# A nanobody against an actinomycete acyl carrier protein

The nanobody covers a largely helical face of an acyl carrier protein from Actinomycetes, where exposed leucines and phenylalanines form a hydrophobic patch edged by acidic residues. All structures and binding outcomes here are computed predictions, with no experiment behind them.

Target sequence: MNVHQATALFRRVLENPEVTAESDFFDAGGDSLLATRVLSAVARDHGVELTFEDFLLAPTPATLAGAVSAGAVSGGAVSGGAVPTGAVSGGAVSAGAVSDGAVSGGPR

Starting nanobody: QVQLVESGGGLVQAGGSLRLSCAASGFSISTLVVRWYRQAPGKEREWVAAIDGSGGRAYYADSVKGRFTISRDNAKNTVYLQMNSLKPEDTAVYYCNVMILLPGLGLLDYWGQGTQVTVSA

The two are predicted to dock like this:
Amino acid sequence: MNVHQATALFRRVLENPEVTAESDFFDAGGDSLLATRVLSAVARDHGVELTFEDFLLAPTPATLAGAVSAGAVSGGAVSGGAVPTGAVSGGAVSAGAVSDGAVSGGPR
Amino acid sequence: QVQLVESGGGLVQAGGSLRLSCAASGFSISTLVVRWYRQAPGKEREWVAAIDGSGGRAYYADSVKGRFTISRDNAKNTVYLQMNSLKPEDTAVYYCNVMILLPGLGLLDYWGQGTQVTVSA
């Protein structure tokens, strides 16, 4: 994923053509549900599974493009290994942060 | 009761350095992503840096890479932003932020009050 692709993805998901490569997803109108759409599109189109914590660490199109590219290198290694999982190691934003069942409405 | 408090801002000449602190009270940040943002007058708030709960991964906006370093001291419940080689363009109010996704309760979004950084030519 390059920066242009990441910017286009943000613009499409947020329905906000003013997004630039340096725009923060949440300041530009994002919420946790829209973040899930971005992460799902990344997984589908680039084969990289990022977590919500990864997205908090890389919240702009420029940084998302870098994180996906780093994950694609690890993802190339994933033919014998796993996608980067270090972002989900934090307790509050662990695998449970994108939790099952209990997050019915998600953030507003 | 839950509070983030930034400190360490001030007036500095271009090329100078400052270290900002973000101290949390009422909750532990030891496992949380902490992010720094800044907002100059008349501009949109922009993301500056982020650090994961262990401090093992840190990310920076291109405009500050190589000049700013984010770090954390979980024993002090505090995150730092070391700002070196400061430029007039770095003049802004600096904010720290924590987002917590809670099962069943949604996304909690905490901001500090900010600390002013002014870099003179």
């Amino acid at each position: 994923m390059n920066v242009h692709q990441a910017t286009a993805l943000f613009r499409r998901v947020l329905e906000n053509p003013e997004v630039t490569a340096e725009s923060d997803f949440f300041d530009a109108g994002g919420d946790s549900l829209l973040a899930t759409r971005v992460l799902s599109a990344v997984a589908r189109d680039h084969g990289v599974e990022l977590t919500f914590e990864d997205f908090l660490l890389a919240p702009t199109p420029a940084t998302l493009a870098g994180a996906v590219s780093a994950g694609a290198v690890s993802g190339g290694a994933v033919s014998g290994g796993a996608v980067p999982t270090g972002a989900v190691s934090g307790g509050a934003v662990s695998a449970g942060a994108v939790s099952d069942g209990a997050v019915s409405g998600g953030p507003r | 009761q839950v509070q983030l408090v930034e400190s360490g801002g001030g007036l500095v000449q271009a090329g100078g350095s400052l270290r900002l602190s973000c101290a949390a009270s009422g909750f532990s940040i030891s496992t949380l992503v902490v992010r720094w943002y800044r907002q100059a007058p008349g501009k949109e708030r922009e993301w500056v840096a982020a650090i994961d709960g262990s401090g093992g991964r840190a990310y920076y906006a291109d405009s500050v890479k190589g000049r700013f370093t984010i770090s954390r001291d979980n024993a002090k419940n505090t995150v730092y932003l070391q700002m070196n080689s400061l430029k007039p363009e770095d003049t802004a109010v600096y904010y720290c932020n924590v987002m917590i996704l809670l099962p069943g309760l949604g996304l909690l979004d905490y901001w500090g009050q900010g600390t002013q950084v002014t870099v003179s030519a």

In the starting model, the binder's V33 (CDR1) and A50, D52 and Y59 (CDR2) surround target L57. From CDR3, M99, L101 and L107 cover target F26, F52 and L56 between them, while framework W47 rests on target P59, T60 and T63. At the rim, binder R35, R45 and R57 form salt bridges with target D24, D27 and D54, respectively, and binder Y37 hydrogen-bonds to target D24.

Each variant is built on and compared with the working design, the best so far, which at first is this starting nanobody.

1. With R57K/M99W, predicted binding deteriorates sharply. In CDR2, lysine keeps the charge but loses the salt bridge to target D54. In CDR3, tryptophan covers target F26 and L56 as methionine did, but the pose shifts and binder L101 leaves target F52. The rigid indole may crowd the patch, though either edit could be responsible.

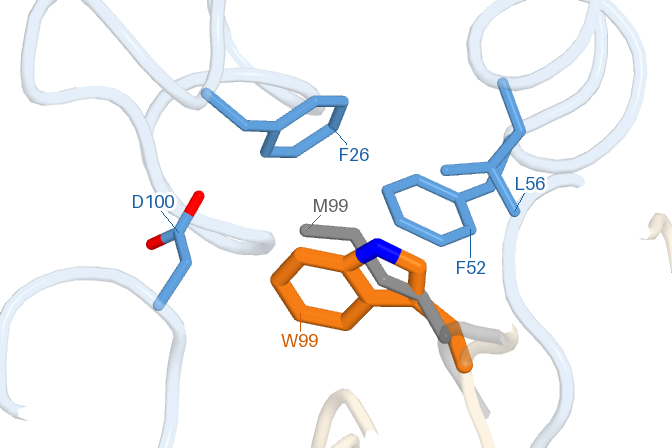
M99W near target F26, F52 and L56, with the old binder laid onto the new pose; close-ups show old side chains in gray, new ones in orange and target residues in blue. Throughout, dashed lines are the polar contacts of just the one model drawn; the text follows the consensus of the predictions, so the two can differ.

2. As a pair, I51R/Y59W in CDR2 appears to disfavor binding in the model. Binder position 51 only grazes target L57 with either side chain. Tryptophan keeps the tyrosine's contact with target L57 and, in a shifted pose, adds target A58, T63, G66, A67, V78 and G80. That broader contact does not explain the decline.

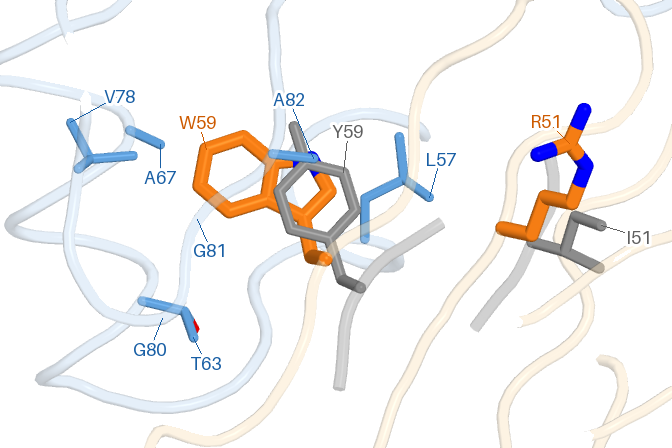
I51R/Y59W with target L57, T63, A67, V78 and G80.

3. Predicted binding after V33F/A50V is far poorer, and the binder cannot be placed reliably. Binder V33 had fitted against target E53, L56 and L57, and binder A50 against that same L57. Both edits add bulk around one leucine, which suggests that room is limited.

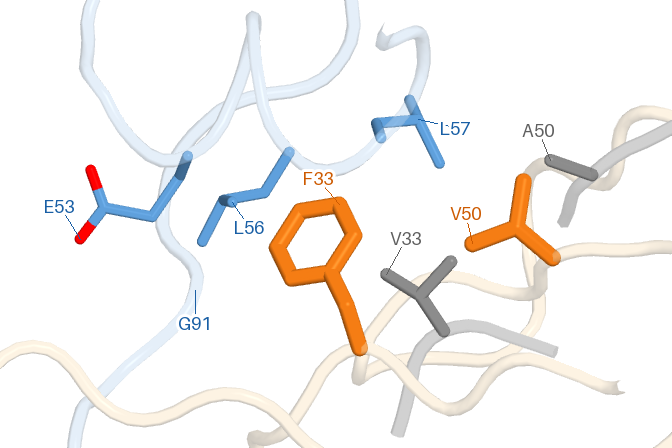
V33F/A50V with target E53, L56 and L57.

4. With G53E/G104L, predicted binding improves, and both edits enter the working design. The new CDR2 glutamate only brushes the target's own E53, as glycine did. In CDR3, glycine had grazed target V103, and leucine finds no lasting partner. The binder takes a different pose. Replacing glycines may restrain the loops, but the contacts do not account for the gain.

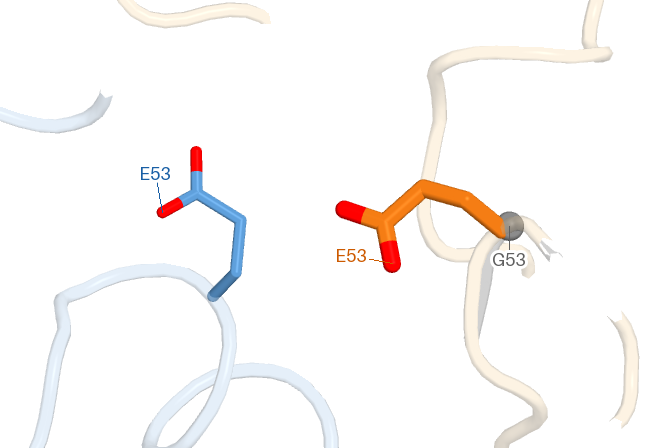
Binder G53E beside target E53, with the old binder laid onto the new pose.

5. Taken together, A50W/Y59F/L107R/L108T is predicted to disfavor binding strongly, and no dependable pose emerges. Tryptophan may crowd target L57, and arginine brings charge to where binder L107 covered target F26 and F52. Binder Y59, which lay on target L57, A58 and A67, loses its hydroxyl, while binder L108 had no stable contact. These effects cannot be separated.

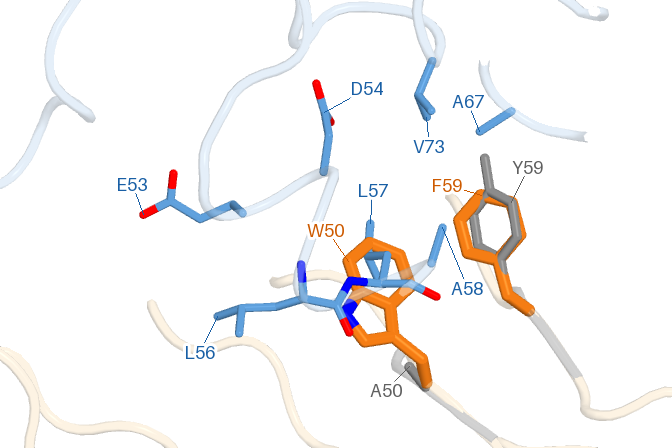
A50W/Y59F near target L56, L57, A58 and A67, overlaid on the earlier design's pose.

6. Modelled binding after Y59W/L105I falls steeply. The pose shifts, and tryptophan keeps target L57 and A67 while trading target A58 for T63 and G66. Binder position 105, in CDR3, has no steady partner before or after. Both variants carrying W59 have fared poorly, hinting that the larger ring disturbs the seating, though neither isolates it.

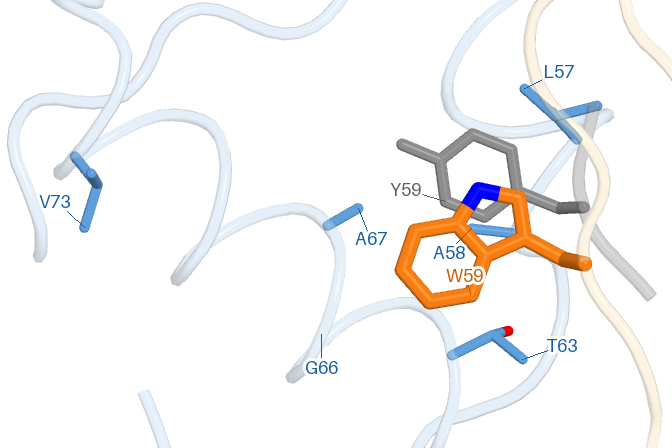
Y59W with target L57, A58, T63, G66 and A67.

7. With A50S/L102G, predicted binding improves, and both edits are carried forward. Serine keeps alanine's contact with target L57 and hydrogen-bonds to the backbone of target L56 and L57, adding a polar anchor with little bulk. Binder position 102, in CDR3, has no stable contact either way, but as the pose shifts, binder L105 settles on target L33 and its backbone hydrogen-bonds to target S32. Either region could supply the gain.

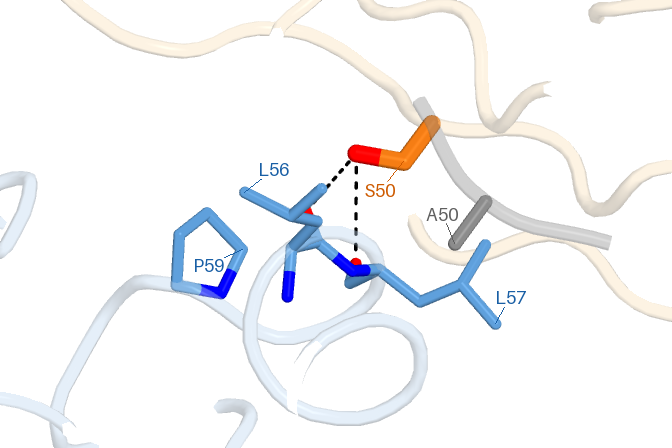
A50S with target L56, L57 and P59.

8. In combination, the CDR3 edits L101N/L105I appear to weaken predicted binding greatly. Binder L101 had rested on target F52, which the polar asparagine only skims. Isoleucine, branched nearer the backbone, keeps neither of the L105 contacts with target S32 and L33. In the shifted pose, target L56 also loses its contact with binder V33 and its hydrogen bond to binder S50, and binder Y59 leaves target T63.

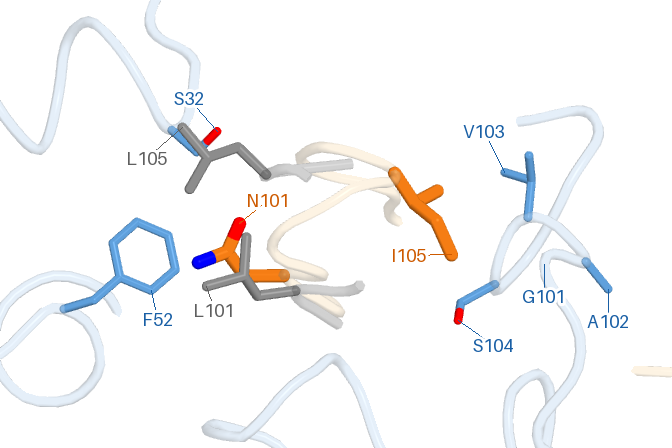
L101N/L105I near target S32 and F52, with the old binder laid onto the new pose.

9. With R57E/Y59R, predicted binding deteriorates. Binder R57 is only in glancing contact in the working design, so reversing its charge breaks no salt bridge. Binder Y59 had spanned target L57, A58 and T63, whereas arginine keeps only the leucine, perhaps for want of a broad ring. The pose shifts, and binder S50 loses its hydrogen bond to target L56.

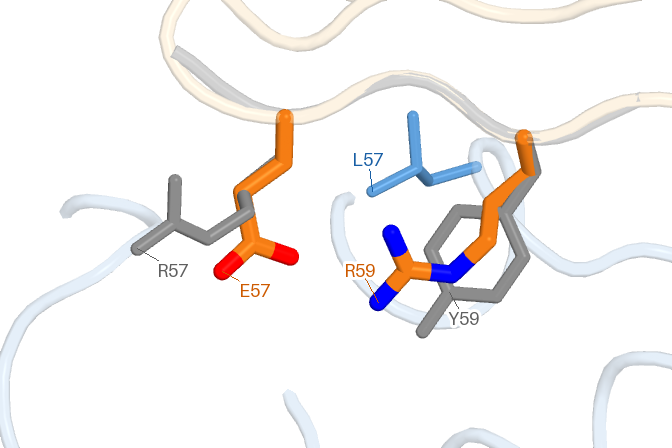
R57E/Y59R near target L57, with the old binder laid onto the new pose.

10. Computed binding after R35M/S50M is much worse, with no trustworthy pose. Methionine can replace neither the salt bridge from binder R35 in CDR1 to target D24 nor the hydrogen bonds from binder S50 to the target backbone. Removing both polar anchors probably costs more than the added hydrophobic surface can repay.

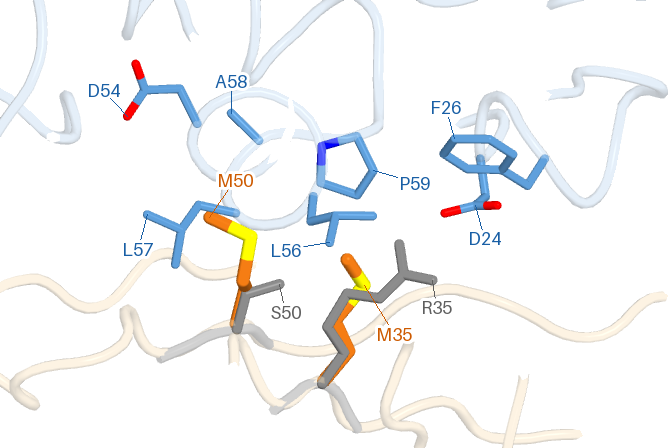
R35M/S50M near target D24, L56 and L57, overlaid on the earlier design's pose.

11. As a set, D52N/R57P/Y59F/L107I is predicted to disfavor binding heavily, and the pose is different. In CDR2, asparagine stays on target L57, proline has no steady partner, and phenylalanine keeps target L57 and A58 but loses T63. In CDR3, isoleucine retains target D31 and S32 but leaves target F26 and F52. Losing those aromatic contacts is one plausible cause among several.

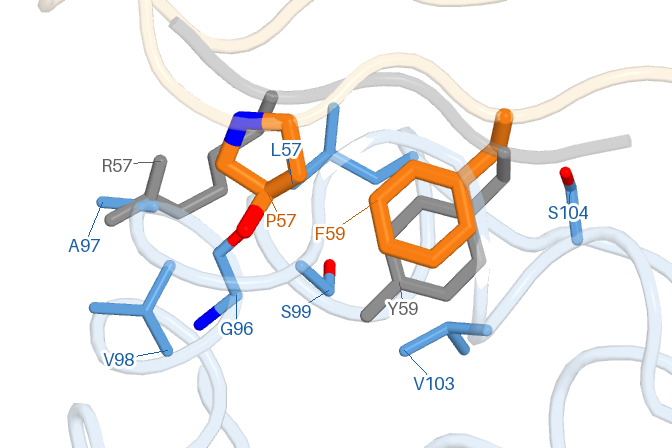
R57P/Y59F with target L57 and the target's G96 to S99 stretch.

12. With R57Q/L105W, predicted binding deteriorates severely, leaving the placement uncertain. Binder R57 had little contact to lose, whereas binder L105 held target S32 through its backbone and target L33 through its side chain. The bulky tryptophan therefore seems the likelier cause.

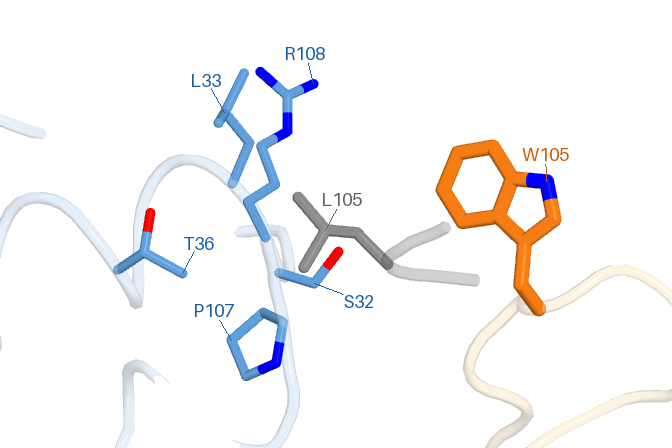
L105W near target S32, L33 and T36, overlaid on the earlier design's pose.

13. Modelled binding after S50E/L105Y is far weaker, again without a reliable pose. A charged glutamate cannot donate hydrogen bonds as serine can, and would be costly to bury beside target L57. Tyrosine may also fit poorly where leucine met target L33.

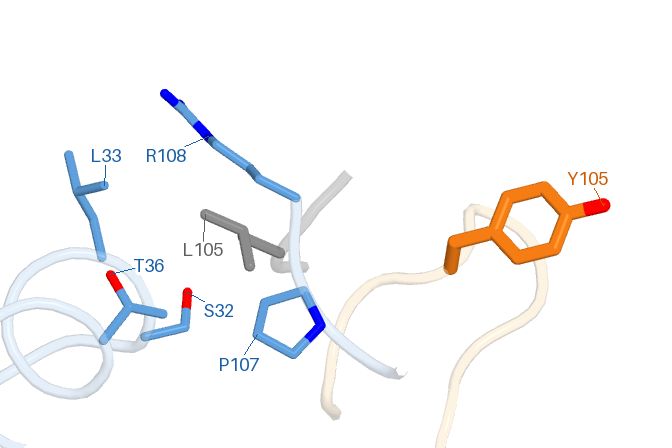
L105Y near target S32, L33 and T36, overlaid on the earlier design's pose.

14. Together, R57S/Y59A appears strongly unfavorable for binding in the model. Serine grazes target L57 much as arginine did. Alanine still touches that leucine but gives up the tyrosine's reach to target A58 and T63. The pose shifts and binder S50 loses its hydrogen bond to target L56, so the ring may help seat CDR2.

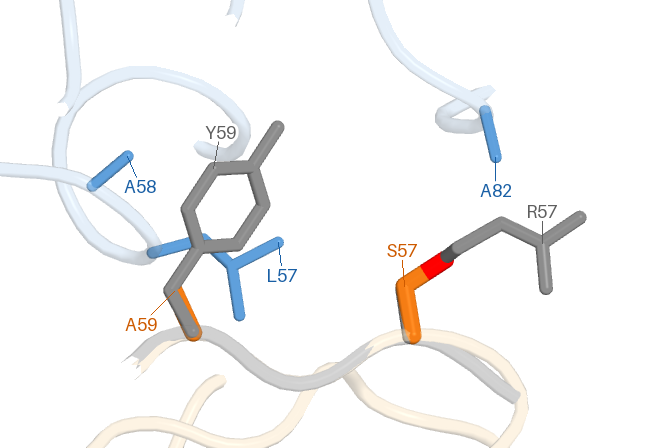
R57S/Y59A near target L57 and A58, with the old binder laid onto the new pose.

15. With D52N/R57G/G102L/G106I, predicted binding improves, and all four edits join the working design. Asparagine lies on target L57 as aspartate did, and glycine only brushes it. Neither CDR3 position, including the restored L102, holds a steady contact. The pose shifts, and binder S50 loses its hydrogen bond to target L56, so that bond seems dispensable. Removing charge beside target L57 may help, but no new contact explains the gain.

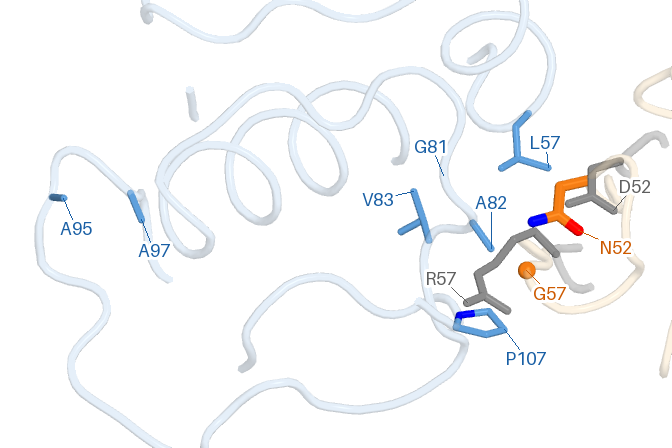
D52N/R57G with target L57, G81, A82 and V83.

16. Predicted binding after S50A/N52D, which restores two starting residues, is worse. Both side chains still lie against target L57, in a different pose, but the hydrogen bond to its backbone is gone and a charge returns beside it. This supports serine and asparagine as a pair, without showing which matters more.

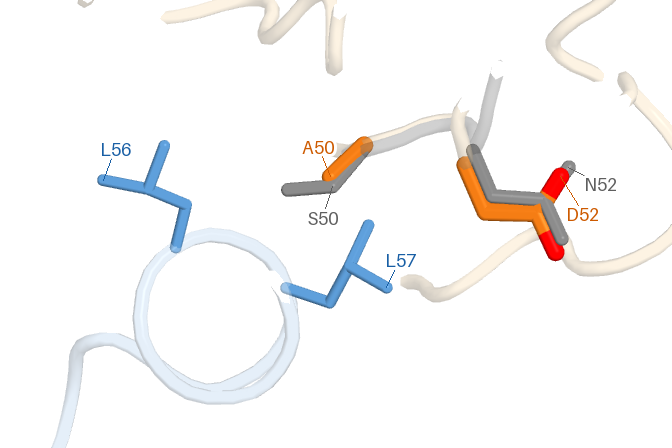
S50A/N52D near target L56 and L57, with the old binder laid onto the new pose.

17. Taken jointly, S50A/L107F is expected to disfavor binding markedly. Alanine again forfeits the hydrogen bond to target L57. Phenylalanine keeps target F26 and S32 but loses target F52, and binder L105 comes off target L33 as the pose shifts. The ring may fit this patch less well than leucine, although the serine is lost at the same time.

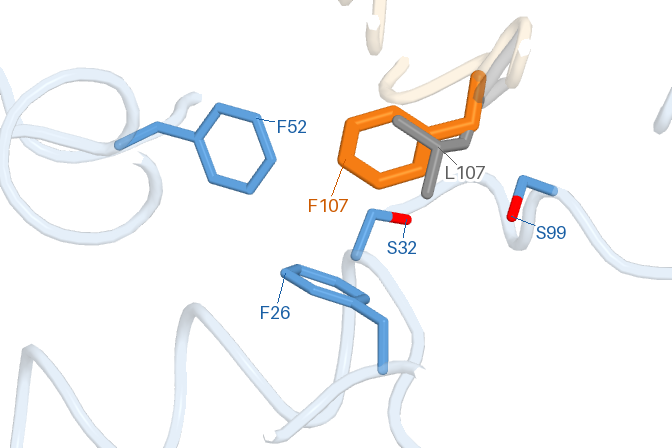
L107F near target F26, S32 and F52, with the old binder laid onto the new pose.

18. With V33L/Y59A, predicted binding deteriorates sharply. Leucine keeps target L56 and L57 but loses valine's contact with target E53, and alanine again leaves target A58 and T63. The shifted pose takes binder N52 off target L57 and brings binder E53 close to target E53. Looser packing and charge repulsion may both contribute.

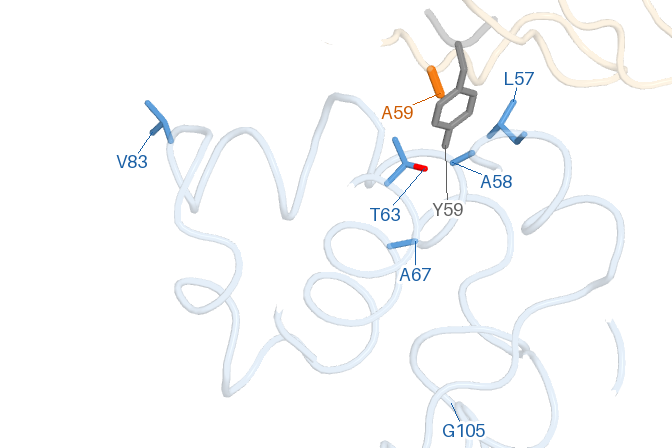
Y59A with target L57, A58, T63 and A67.

19. Computed binding after V34M/G57R remains comparable, and the working design is kept. Binder position 34, in CDR1, has no stable target contact with either residue. In a shifted pose, arginine forms a salt bridge with target D54, and binder S50 regains its hydrogen bond to target L56. These bring no evident net gain, perhaps because they replace interactions with water.

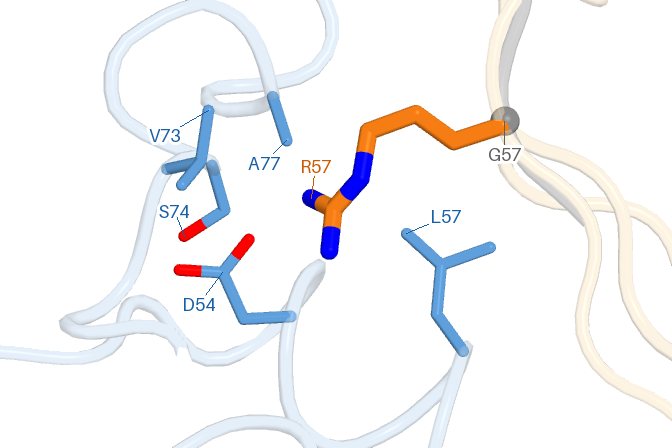
G57R near target D54 and L57, with the old binder laid onto the new pose.

The best design overall is variant 15, which differs from the start by A50S/D52N/G53E/R57G/G104L/G106I. Its predicted binding is far better than the starting nanobody's, and its interface is modelled with confidence.

Final nanobody: QVQLVESGGGLVQAGGSLRLSCAASGFSISTLVVRWYRQAPGKEREWVASINESGGGAYYADSVKGRFTISRDNAKNTVYLQMNSLKPEDTAVYYCNVMILLPLLILLDYWGQGTQVTVSA

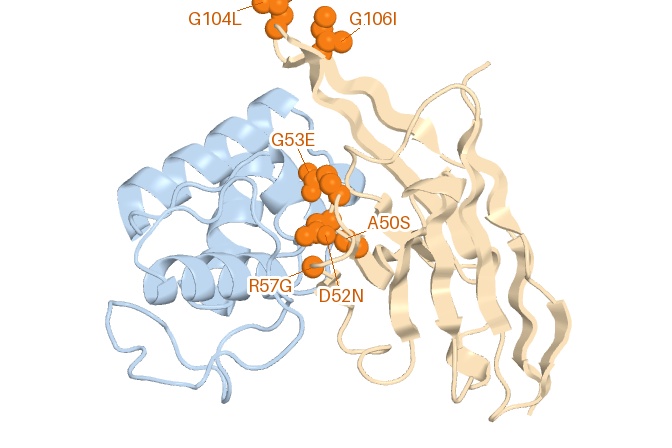
The final complex, with the target in pale blue, the binder in pale orange and side chains that differ from the start as orange spheres.

The predictions favor a binder that encloses target L57 with closely fitting, neutral side chains: valine at 33, a serine at 50 that reaches the target backbone, asparagine at 52, and a tyrosine at 59 that extends to target A58 and T63. In CDR3 they favor aliphatic residues, with M99, L101 and L107 over the patch formed by target F26, F52 and L56, and binder L105 at target S32 and L33. The best design also keeps binder R35 and Y37 on target D24, binder R45 on target D27, and binder W47 on target P59, T60 and T63, although the framework positions are never varied. A salt bridge from binder position 57 appears optional, and any benefit from binder E53, L104 or I106 is probably indirect.

The predictions argue against enlarging binder position 33 or 50, replacing its Y59, removing the charge of its R35, or exchanging its contacting CDR3 leucines for polar, aromatic or β-branched residues. Since every variant combines edits, these preferences are inferred, and they are firmest where a pattern recurs, as at binder positions 50, 59, 105 and 107.